Minibinder design against an archaeal polymerase nucleotidyl transferase domain-containing protein

The target was a polymerase nucleotidyl transferase domain-containing protein from Archaea.

Target sequence: MSSAEFLVKEARRRAEVFRNLRHYLERLADVIARLDPSAEVYLFGSVAENRHLLSSDIDILVVSEKKPGEVLAELWRKGFGDPFEVHVVAADALEDYRRRTTLVKINQPAEGK

Starting binder sequence: SSELEEFKRIISKRFRWAKKNGDKKAFKSASRLVYARIIFLLGQGKPDDAYELAEHVARLMAE

Co-folded model of the target and the binder:
Amino acid sequence: MSSAEFLVKEARRRAEVFRNLRHYLERLADVIARLDPSAEVYLFGSVAENRHLLSSDIDILVVSEKKPGEVLAELWRKGFGDPFEVHVVAADALEDYRRRTTLVKINQPAEGK
Amino acid sequence: SSELEEFKRIISKRFRWAKKNGDKKAFKSASRLVYARIIFLLGQGKPDDAYELAEHVARLMAE
């Protein structure tokens, strides 16, 4: 596969994620729930505000007491690299995010929360 | 086209700046703009332009 063909293939894969965004967000939330059932998962940024472009990233906030590296590695292993941008914080950092941006919770409320 | 050549000029500056400054976020952001433009060109029925852009960017990444 030429380098140009690889770039076109990556562009198509990225577009497919945006076309099926609900499916990928549900799967991401499921991965996190299995790793840490008490975690909260939020969407933020341009996607959460419904002003995104195909050039956007998909901003995810994971609120968990697990080490960020553990969470990020598991998401990467499950296929949640580009276009996802994942931030892992402890509960005490959540309010800083709430002040700066709109958070849309994407994990199920019945899991405690 | 002149629109394609202008985009190629803009994207070249962004990749070279990101590379010069070691700015991984800027490199990623520039890549995302290229992917979106490729899909836009394919959607317009301009596959030759989409591949021309992809070849241009591939050469930039190899510099």
């Amino acid at each position: 596969m030429s380098s140009a063909e690889f770039l076109v293939k990556e562009a198509r894969r990225r577009a497919e994620v945006f076309r099926n965004l609900r499916h990928y967000l549900e799967r991401l939330a499921d991965v996190i729930a299995r790793l840490d059932p008490s975690a909260e998962v939020y969407l933020f940024g341009s996607v959460a505000e419904n002003r995104h472009l195909l050039s956007s990233d998909i901003d995810i906030l994971v609120v968990s007491e697990k080490k960020p590296g553990e969470v990020l590695a598991e998401l990467w292993r499950k296929g949640f690299g580009d276009p996802f941008e994942v931030h892992v914080v402890a509960a005490d950092a959540l309010e800083d995010y709430r002040r700066r941006t709109t958070l849309v919770k994407i994990n199920q409320p019945a899991e405690g929360k | 086209s002149s629109e394609l050549e202008e985009f190629k000029r803009i994207i070249s500056k962004r990749f070279r700046w990101a590379k010069k400054n070691g700015d991984k976020k800027a490199f990623k952001s520039a890549s995302r703009l290229v992917y979106a433009r490729i899909i836009f060109l394919l959607g317009q029925g301009k596959p030759d332009d989409a591949y021309e852009l992809a070849e241009h960017v591939a050469r930039l990444m190899a510099e």

All structures and effects on binding were computed, not measured.

The first step was Tyr51Val, in the binder's third helix, where the tyrosine had rested against target Glu5 and Val8. The variant was predicted to lose much of its affinity. It could not be placed reliably on the target. A short, beta-branched valine probably lacked the reach for this site and suited the helix poorly.

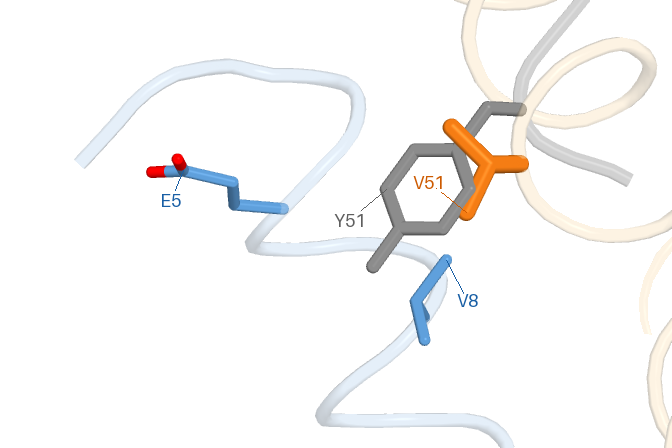
Tyr51Val beside target Glu5 and Val8, with the old side chain gray, the new one orange and target residues blue. Throughout, dashed lines are the polar contacts of just the one model drawn; the text follows the consensus of the predictions, so the two can differ.

Ser29Arg changed a residue in the binder's second helix that had no regular target contact. Its predicted affinity was classed as improved, and it became the parent, the design on which further changes were made. The arginine made no steady contact at this step either, leaving the gain unexplained.

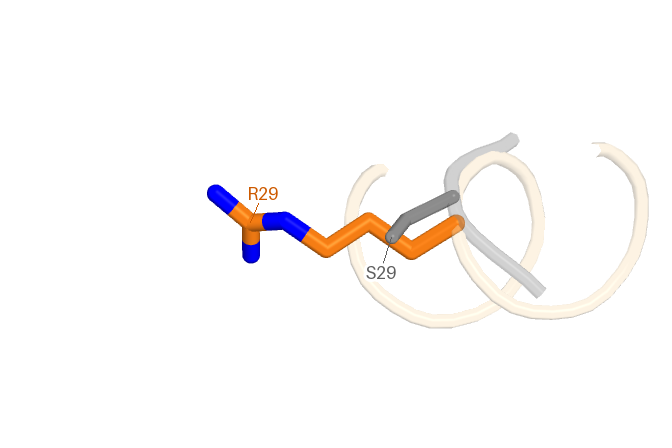
Ser29Arg, with no target residue near enough to draw.

Ala50Val enlarged a third-helix residue that had not consistently reached the target. In sum, it was a predicted setback and was dropped. The valine met target Val8, but binder Ile38 lost Val8, binder Tyr51 lost target Glu5, and binder Arg32 lost its salt bridge to target Asp82. The added bulk may have shifted the fit.

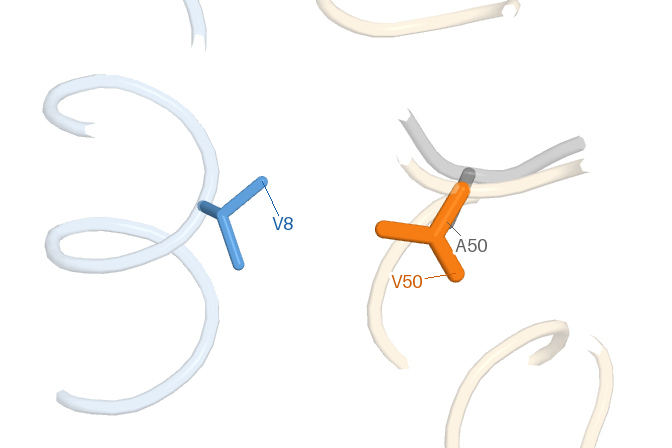
Ala50Val with target Val8.

Arg32Gln and Tyr35Trp came together in the second helix. The arginine had touched target Arg14 and Ser55 and formed salt bridges with Asp57, Asp82 and Glu85, while the tyrosine had covered target Leu7, Glu10, Ala11 and Arg14. Set against the parent, computed affinity came out far behind. No dependable binding arrangement emerged. Lost charge pairing, an oversized ring or both could have been responsible.

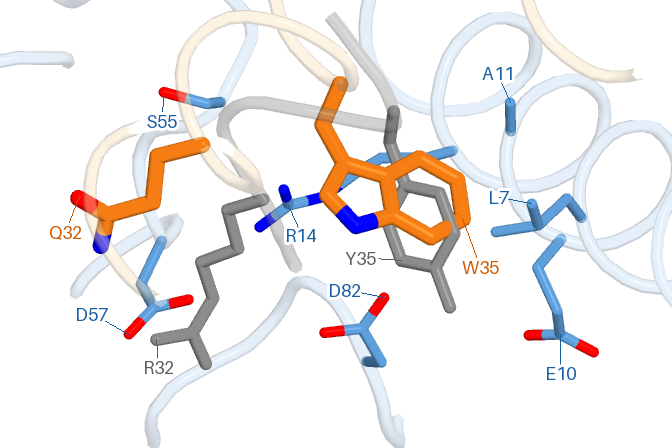
Arg32Gln and Tyr35Trp with target Leu7, Glu10, Ala11, Arg14, Ser55, Asp57 and Asp82.

Leu41Ile and Leu42Glu altered second-helix neighbours, of which only Leu42 had a steady partner, target Arg12. The variant gained predicted affinity, and both changes were kept. Ile41 stayed off the interface, while Glu42 formed a salt bridge with Arg12. Binder Tyr51 gained a hydrogen bond to target Ser2 and contact with Ala4, though binder Arg32 lost target Asp82 and Glu85, and binder Ile38 lost target Val8. An acid plausibly suited the target arginine better than leucine had, but neither change was tested alone.

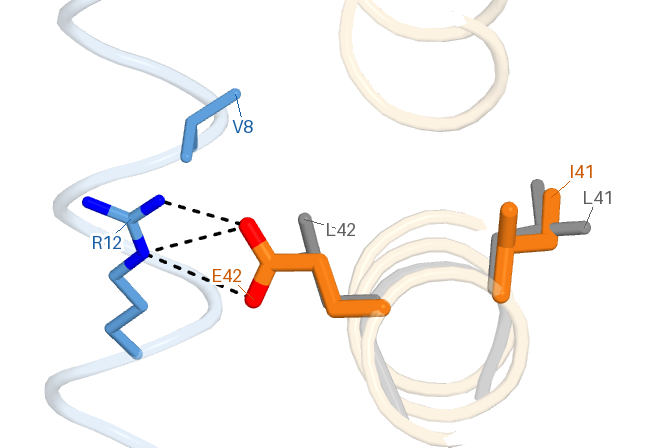
Leu41Ile and Leu42Glu with target Val8 and Arg12.

Ala58Gly removed a third-helix methyl group that had sat against target Ser3. Predicted affinity was classed as essentially unaltered, and the parent stayed. The glycine only grazed target Ser3 and Leu7, suggesting that the methyl had contributed little.

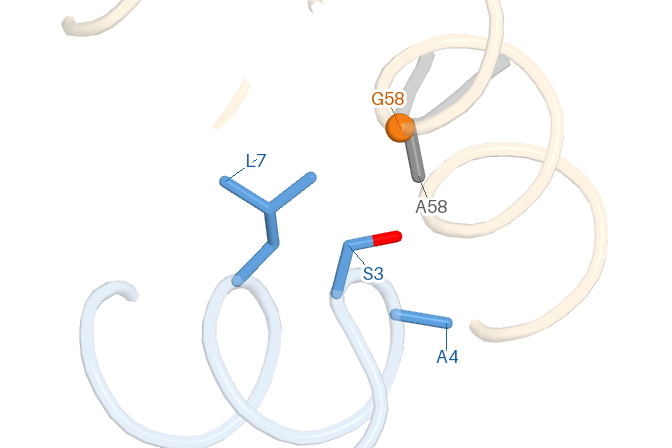
Ala58Gly with target Ser3, Ala4 and Leu7.

The next step combined Arg32Lys and Ala58Lys. The arginine had paired with target Asp57 while touching Ser55 and the similarly charged Arg14, and the alanine had met target Ser3. The prediction amounted to a large setback. Both lysines kept those contacts, but binder Tyr51 lost its hydrogen bond to target Ser2. A long side chain at 58 may have crowded the start of the target helix, although the contacts hardly explained so large a loss.

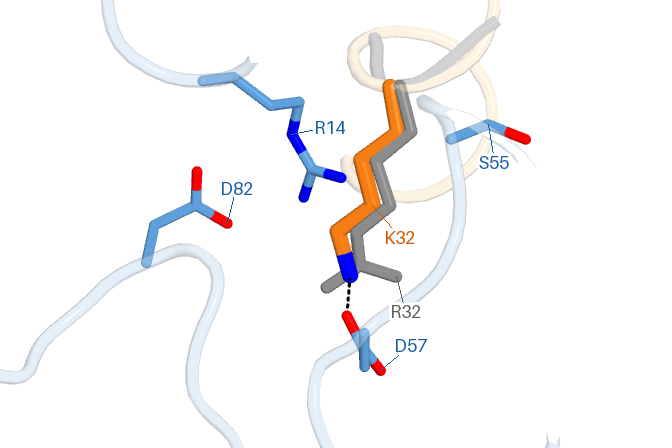
Arg32Lys with target Arg14, Ser55, Asp57 and Asp82.

Tyr51Ile replaced the tyrosine that hydrogen-bonded to target Ser2 and lay against Ala4 and Glu5. Its modelled affinity came out behind the parent's. Isoleucine held no lasting target contact. Like valine, it branches close to the backbone, and it was probably ill shaped to span the gap.

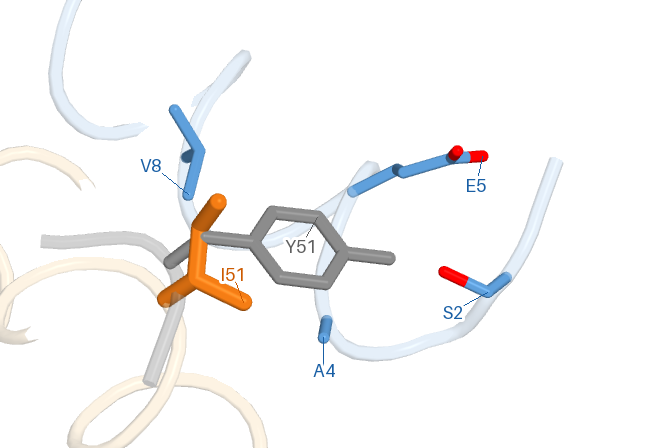
Tyr51Ile with target Ser2, Ala4, Glu5 and Val8.

Arg32Lys was then paired with Met61Arg. The arginine had contacted target Arg14, Ser55 and Asp57, and the methionine, late in the third helix, had leaned on target Leu7. The variant was predicted to gain affinity and became the parent. Lys32 preserved the arginine's contacts, including the Asp57 salt bridge, while Arg61 merely brushed Leu7, so the contacts offered no clear reason for the gain. The result did point to Ala58Lys as the likelier liability in the earlier pair.

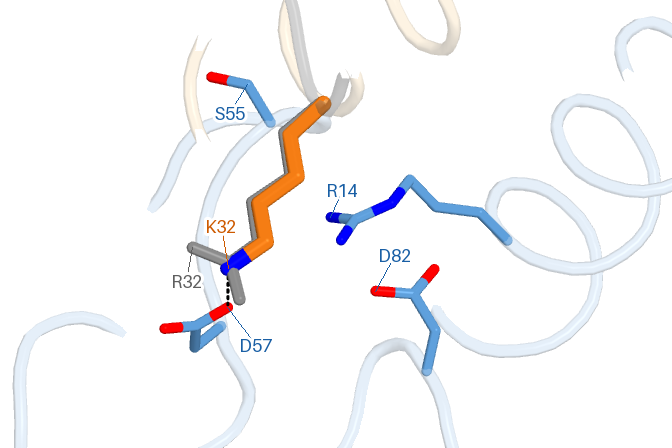
Arg32Lys beside target Arg14, Ser55, Asp57 and Asp82.

Glu42Gln exchanged the acid paired with target Arg12 for an amide. Predicted affinity was classed as severely compromised. The glutamine made only glancing contact with target Val8 and Arg12. Because the two side chains are nearly the same size, the loss most likely reflected the missing negative charge.

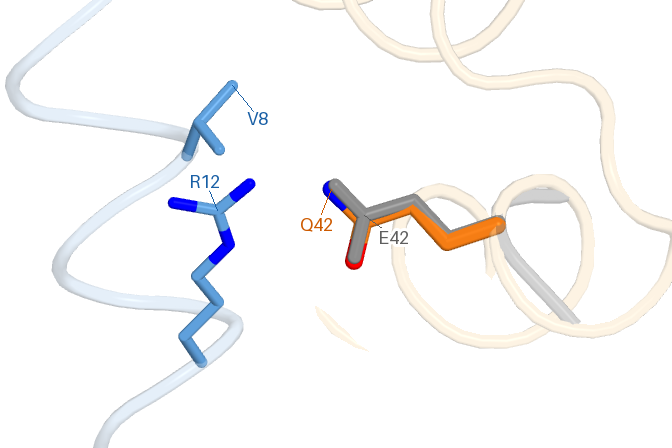
Glu42Gln with target Val8 and Arg12.

Tyr35Arg and Glu42Gly replaced the ring lying over target Leu7, Glu10, Ala11 and Arg14, and the acid bridging to target Arg12. Overall, this was a major predicted setback. The modelled binder found no convincing position. Glycine cannot form a salt bridge and tends to loosen helices, and an arginine at 35 might have been repelled by target Arg14, so either change could have contributed.

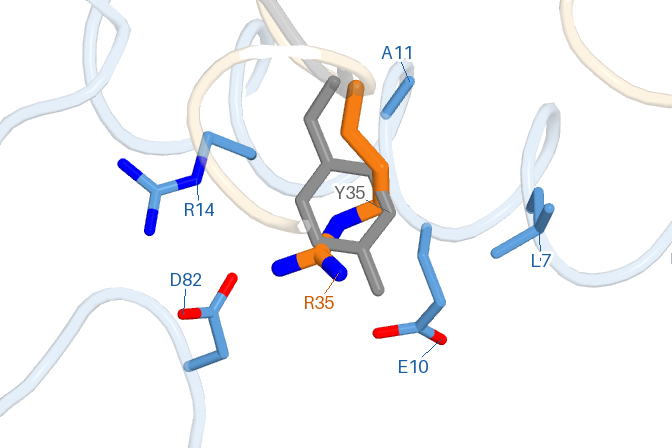
Tyr35Arg laid onto the parent's pose, with target Leu7, Glu10, Ala11, Arg14 and Disposed nearby, Asp82.

Ser31Thr added a methyl group at a second-helix position without a steady target partner. Its computed affinity came out ahead of the parent's, and the change was carried forward. Threonine also lacked a steady partner, so the contacts did not account for the gain.

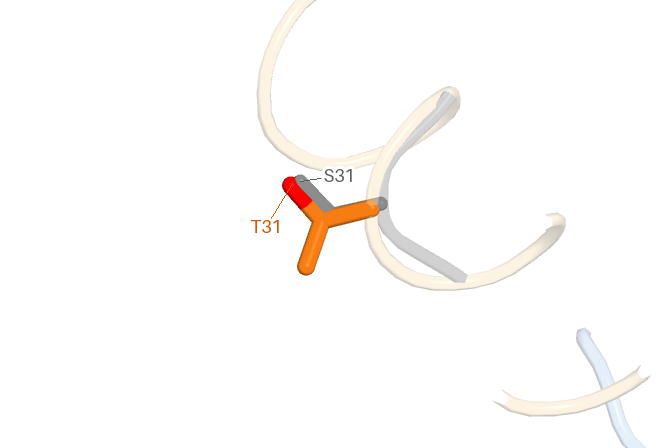
Ser31Thr, with no target residue close enough to show.

Ala54Glu and Glu55Val changed adjacent third-helix residues that had both touched target Ala4. The variant was predicted to lose affinity heavily. Its placement on the target was uncertain. Glutamate may have been too large for the alanine's space, though the valine could also have disturbed the helix or its fit.

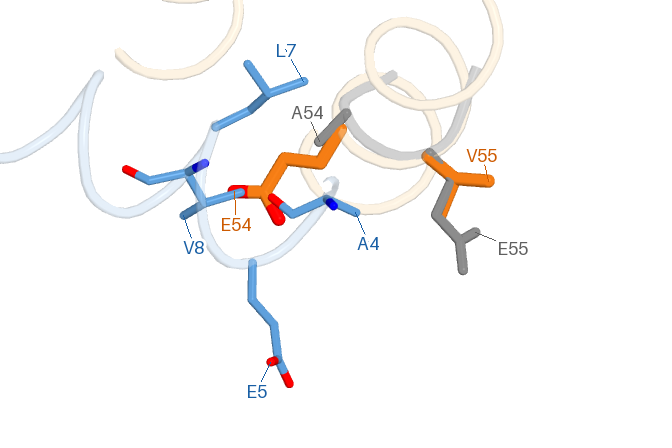
Ala54Glu and Glu55Val laid onto the parent's pose, with target Ala4, Glu5, Leu7 and Val8.

Glu42Tyr put an aromatic ring in place of the salt-bridge partner of target Arg12. Predicted affinity was classed as compromised. The new tyrosine lay against target Val8, and binder Tyr51 traded target Ala4 for Val8. The added nonpolar contact apparently could not make up for the charge pair.

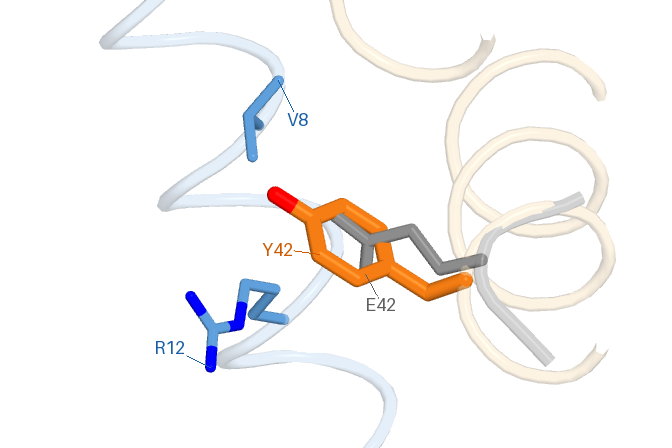
Glu42Tyr with target Val8 and Arg12.

Ala54Arg lengthened the small side chain facing target Ala4. In sum, it was a large predicted setback. No trustworthy model of the complex resulted. Since variants carrying either charge at 54 had fared badly, the likely reason was that the helices approached too closely there for a long, charged side chain.

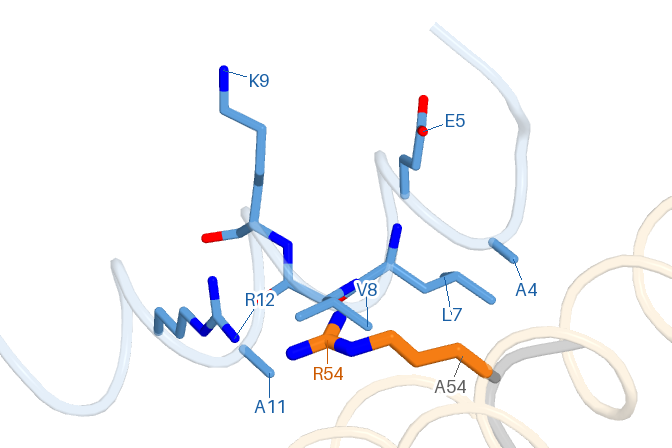
Ala54Arg laid onto the parent's pose, with target Ala4, Glu5, Leu7, Val8, Lys9, Ala11 and Arg12.

Tyr51Gln came with Val57Ala, also in the third helix. The tyrosine had engaged target Ser2, Ala4 and Glu5, and the valine target Leu7. Expected affinity came out about even with the parent, which was retained. Gln51 lightly touched target Ala4 and Val8, Ala57 skimmed Leu7, and binder Ala58 gained contact with Ala4. The ring thus seemed dispensable in this pairing, perhaps because glutamine is more flexible and suits a helix better than valine or isoleucine.

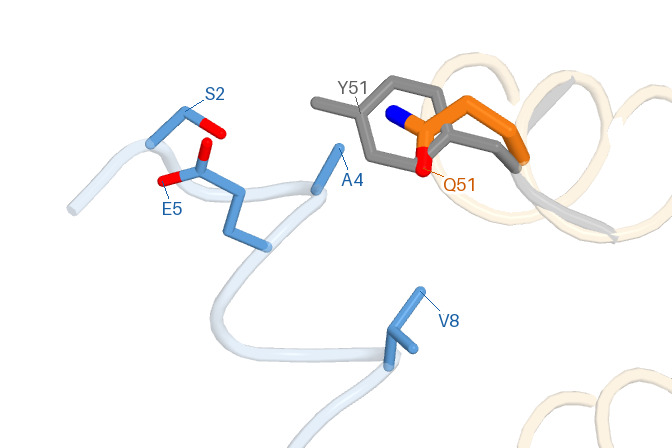
Tyr51Gln with target Ser2, Ala4, Glu5 and Val8.

Ile38Val and Glu42Arg shortened a second-helix residue touching target Leu7 and Ala11 and reversed the charge opposite target Arg12. The variant lost a great deal of predicted affinity. Val38 met target Val8 and Ala11, Arg42 sat near the likewise positive Arg12, and binder Lys32 lost target Ser55. Repulsion in place of a salt bridge was a plausible cause, though the valine's share was unknown.

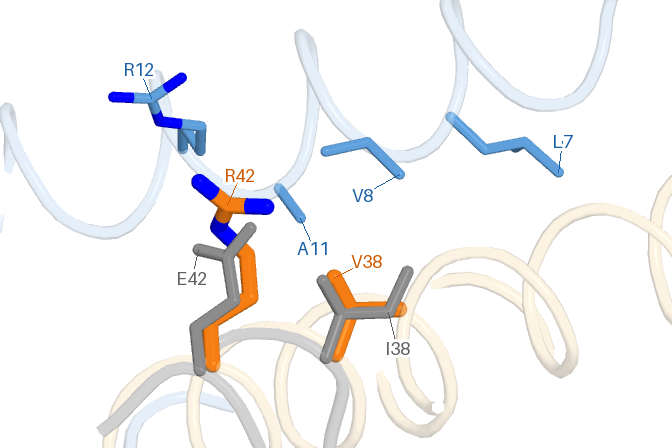
Ile38Val and Glu42Arg with target Leu7, Val8, Ala11 and Arg12.

Tyr35Phe and Glu42Asp took the hydroxyl from the ring over target Leu7, Glu10, Ala11 and Arg14, and shortened the acid paired with target Arg12. Predicted affinity was classed as compromised. Both residues kept their partners, but binder Ile39 moved from target Arg12 to Arg14, and binder Lys32 no longer rested on Arg14. The shorter acid or the missing hydroxyl may have altered how the helix sat.

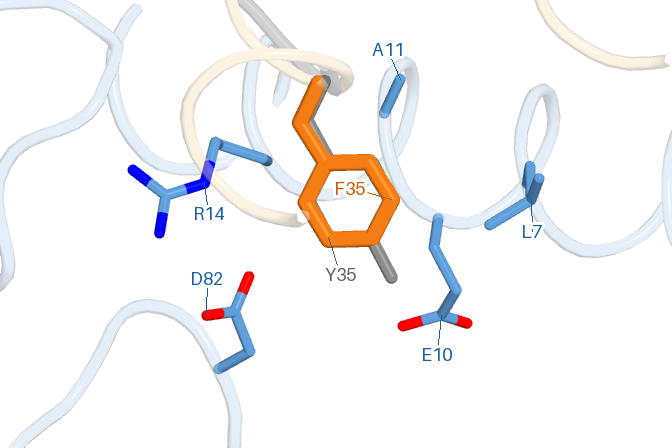
Tyr35Phe with target Leu7, Glu10, Ala11, Arg14 and Asp82.

Leu33Asn and Tyr35Val changed a second-helix leucine that had just reached target Ser55 and the tyrosine spanning target Leu7, Glu10, Ala11 and Arg14. The computed result was a large setback. Asn33 still grazed Ser55, while Val35 kept only Ala11 and Arg14. Binder Lys32 drew away from Arg14, binder Ile39 exchanged target Arg12 for Arg14, and binder Ala58 gained target Ala4. Reduced coverage of the target helix probably mattered, though asparagine might also have weakened the binder's fold.

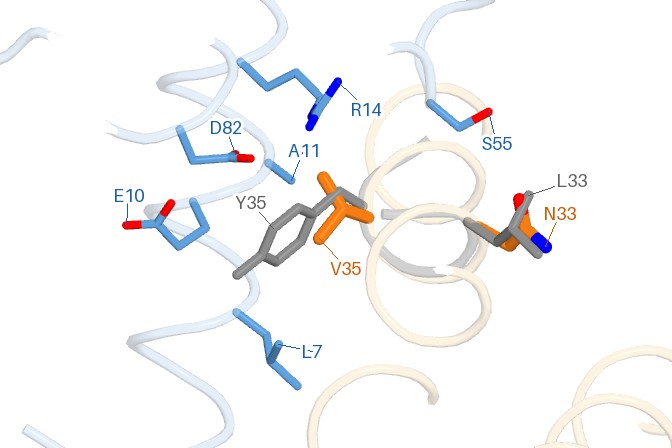
Leu33Asn and Tyr35Val with target Leu7, Glu10, Ala11, Arg14, Ser55 and Asp82.

The best design was the parent established by Ser31Thr. It carried Ser29Arg, Ser31Thr, Arg32Lys, Leu41Ile, Leu42Glu and Met61Arg, and was predicted to bind far better than the start. Its interface was modelled with confidence and included a hydrogen bond from binder Arg29 to the backbone of target Ser55.

Final binder sequence: SSELEEFKRIISKRFRWAKKNGDKKAFKRATKLVYARIIFIEGQGKPDDAYELAEHVARLRAE

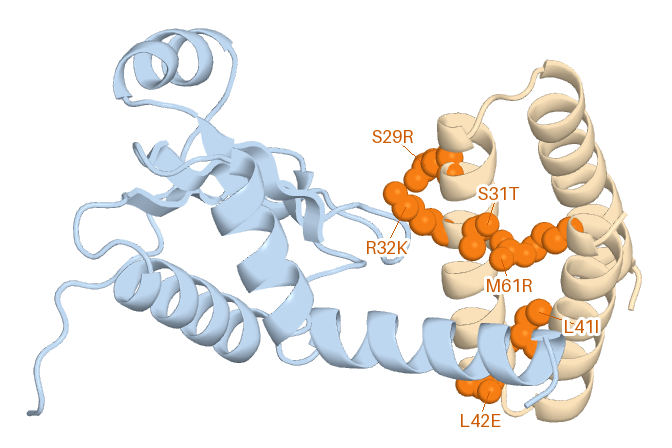
The final complex, with the target pale blue, the binder pale orange and side chains that differ from the start as orange spheres.

The predictions favored a binder that laid two helices along the target's first helix, with a largely nonpolar centre flanked by charge pairs. In the binder's second helix, that meant tyrosine at 35 over target Leu7, Glu10, Ala11 and Arg14, isoleucines at 38 and 39 around target Ala11, and Ala36, which was never varied, against target loop residues Leu54 and Ser55. The clearest preference was for glutamate at binder position 42, opposite target Arg12. At binder position 32, either lysine or arginine supplied the positive partner for target Asp57.

In the binder's third helix, the predictions favored small residues at 54 and 58, facing target Ala4 and Ser3, and tyrosine at 51, with glutamine tolerated alongside Val57Ala. They disfavored beta-branched residues at 51, valine at 50, long charged side chains at 54 and probably 58, and giving up the glutamate at 42. Every variant that replaced binder Tyr35 was also predicted to bind less well, although each carried a second change.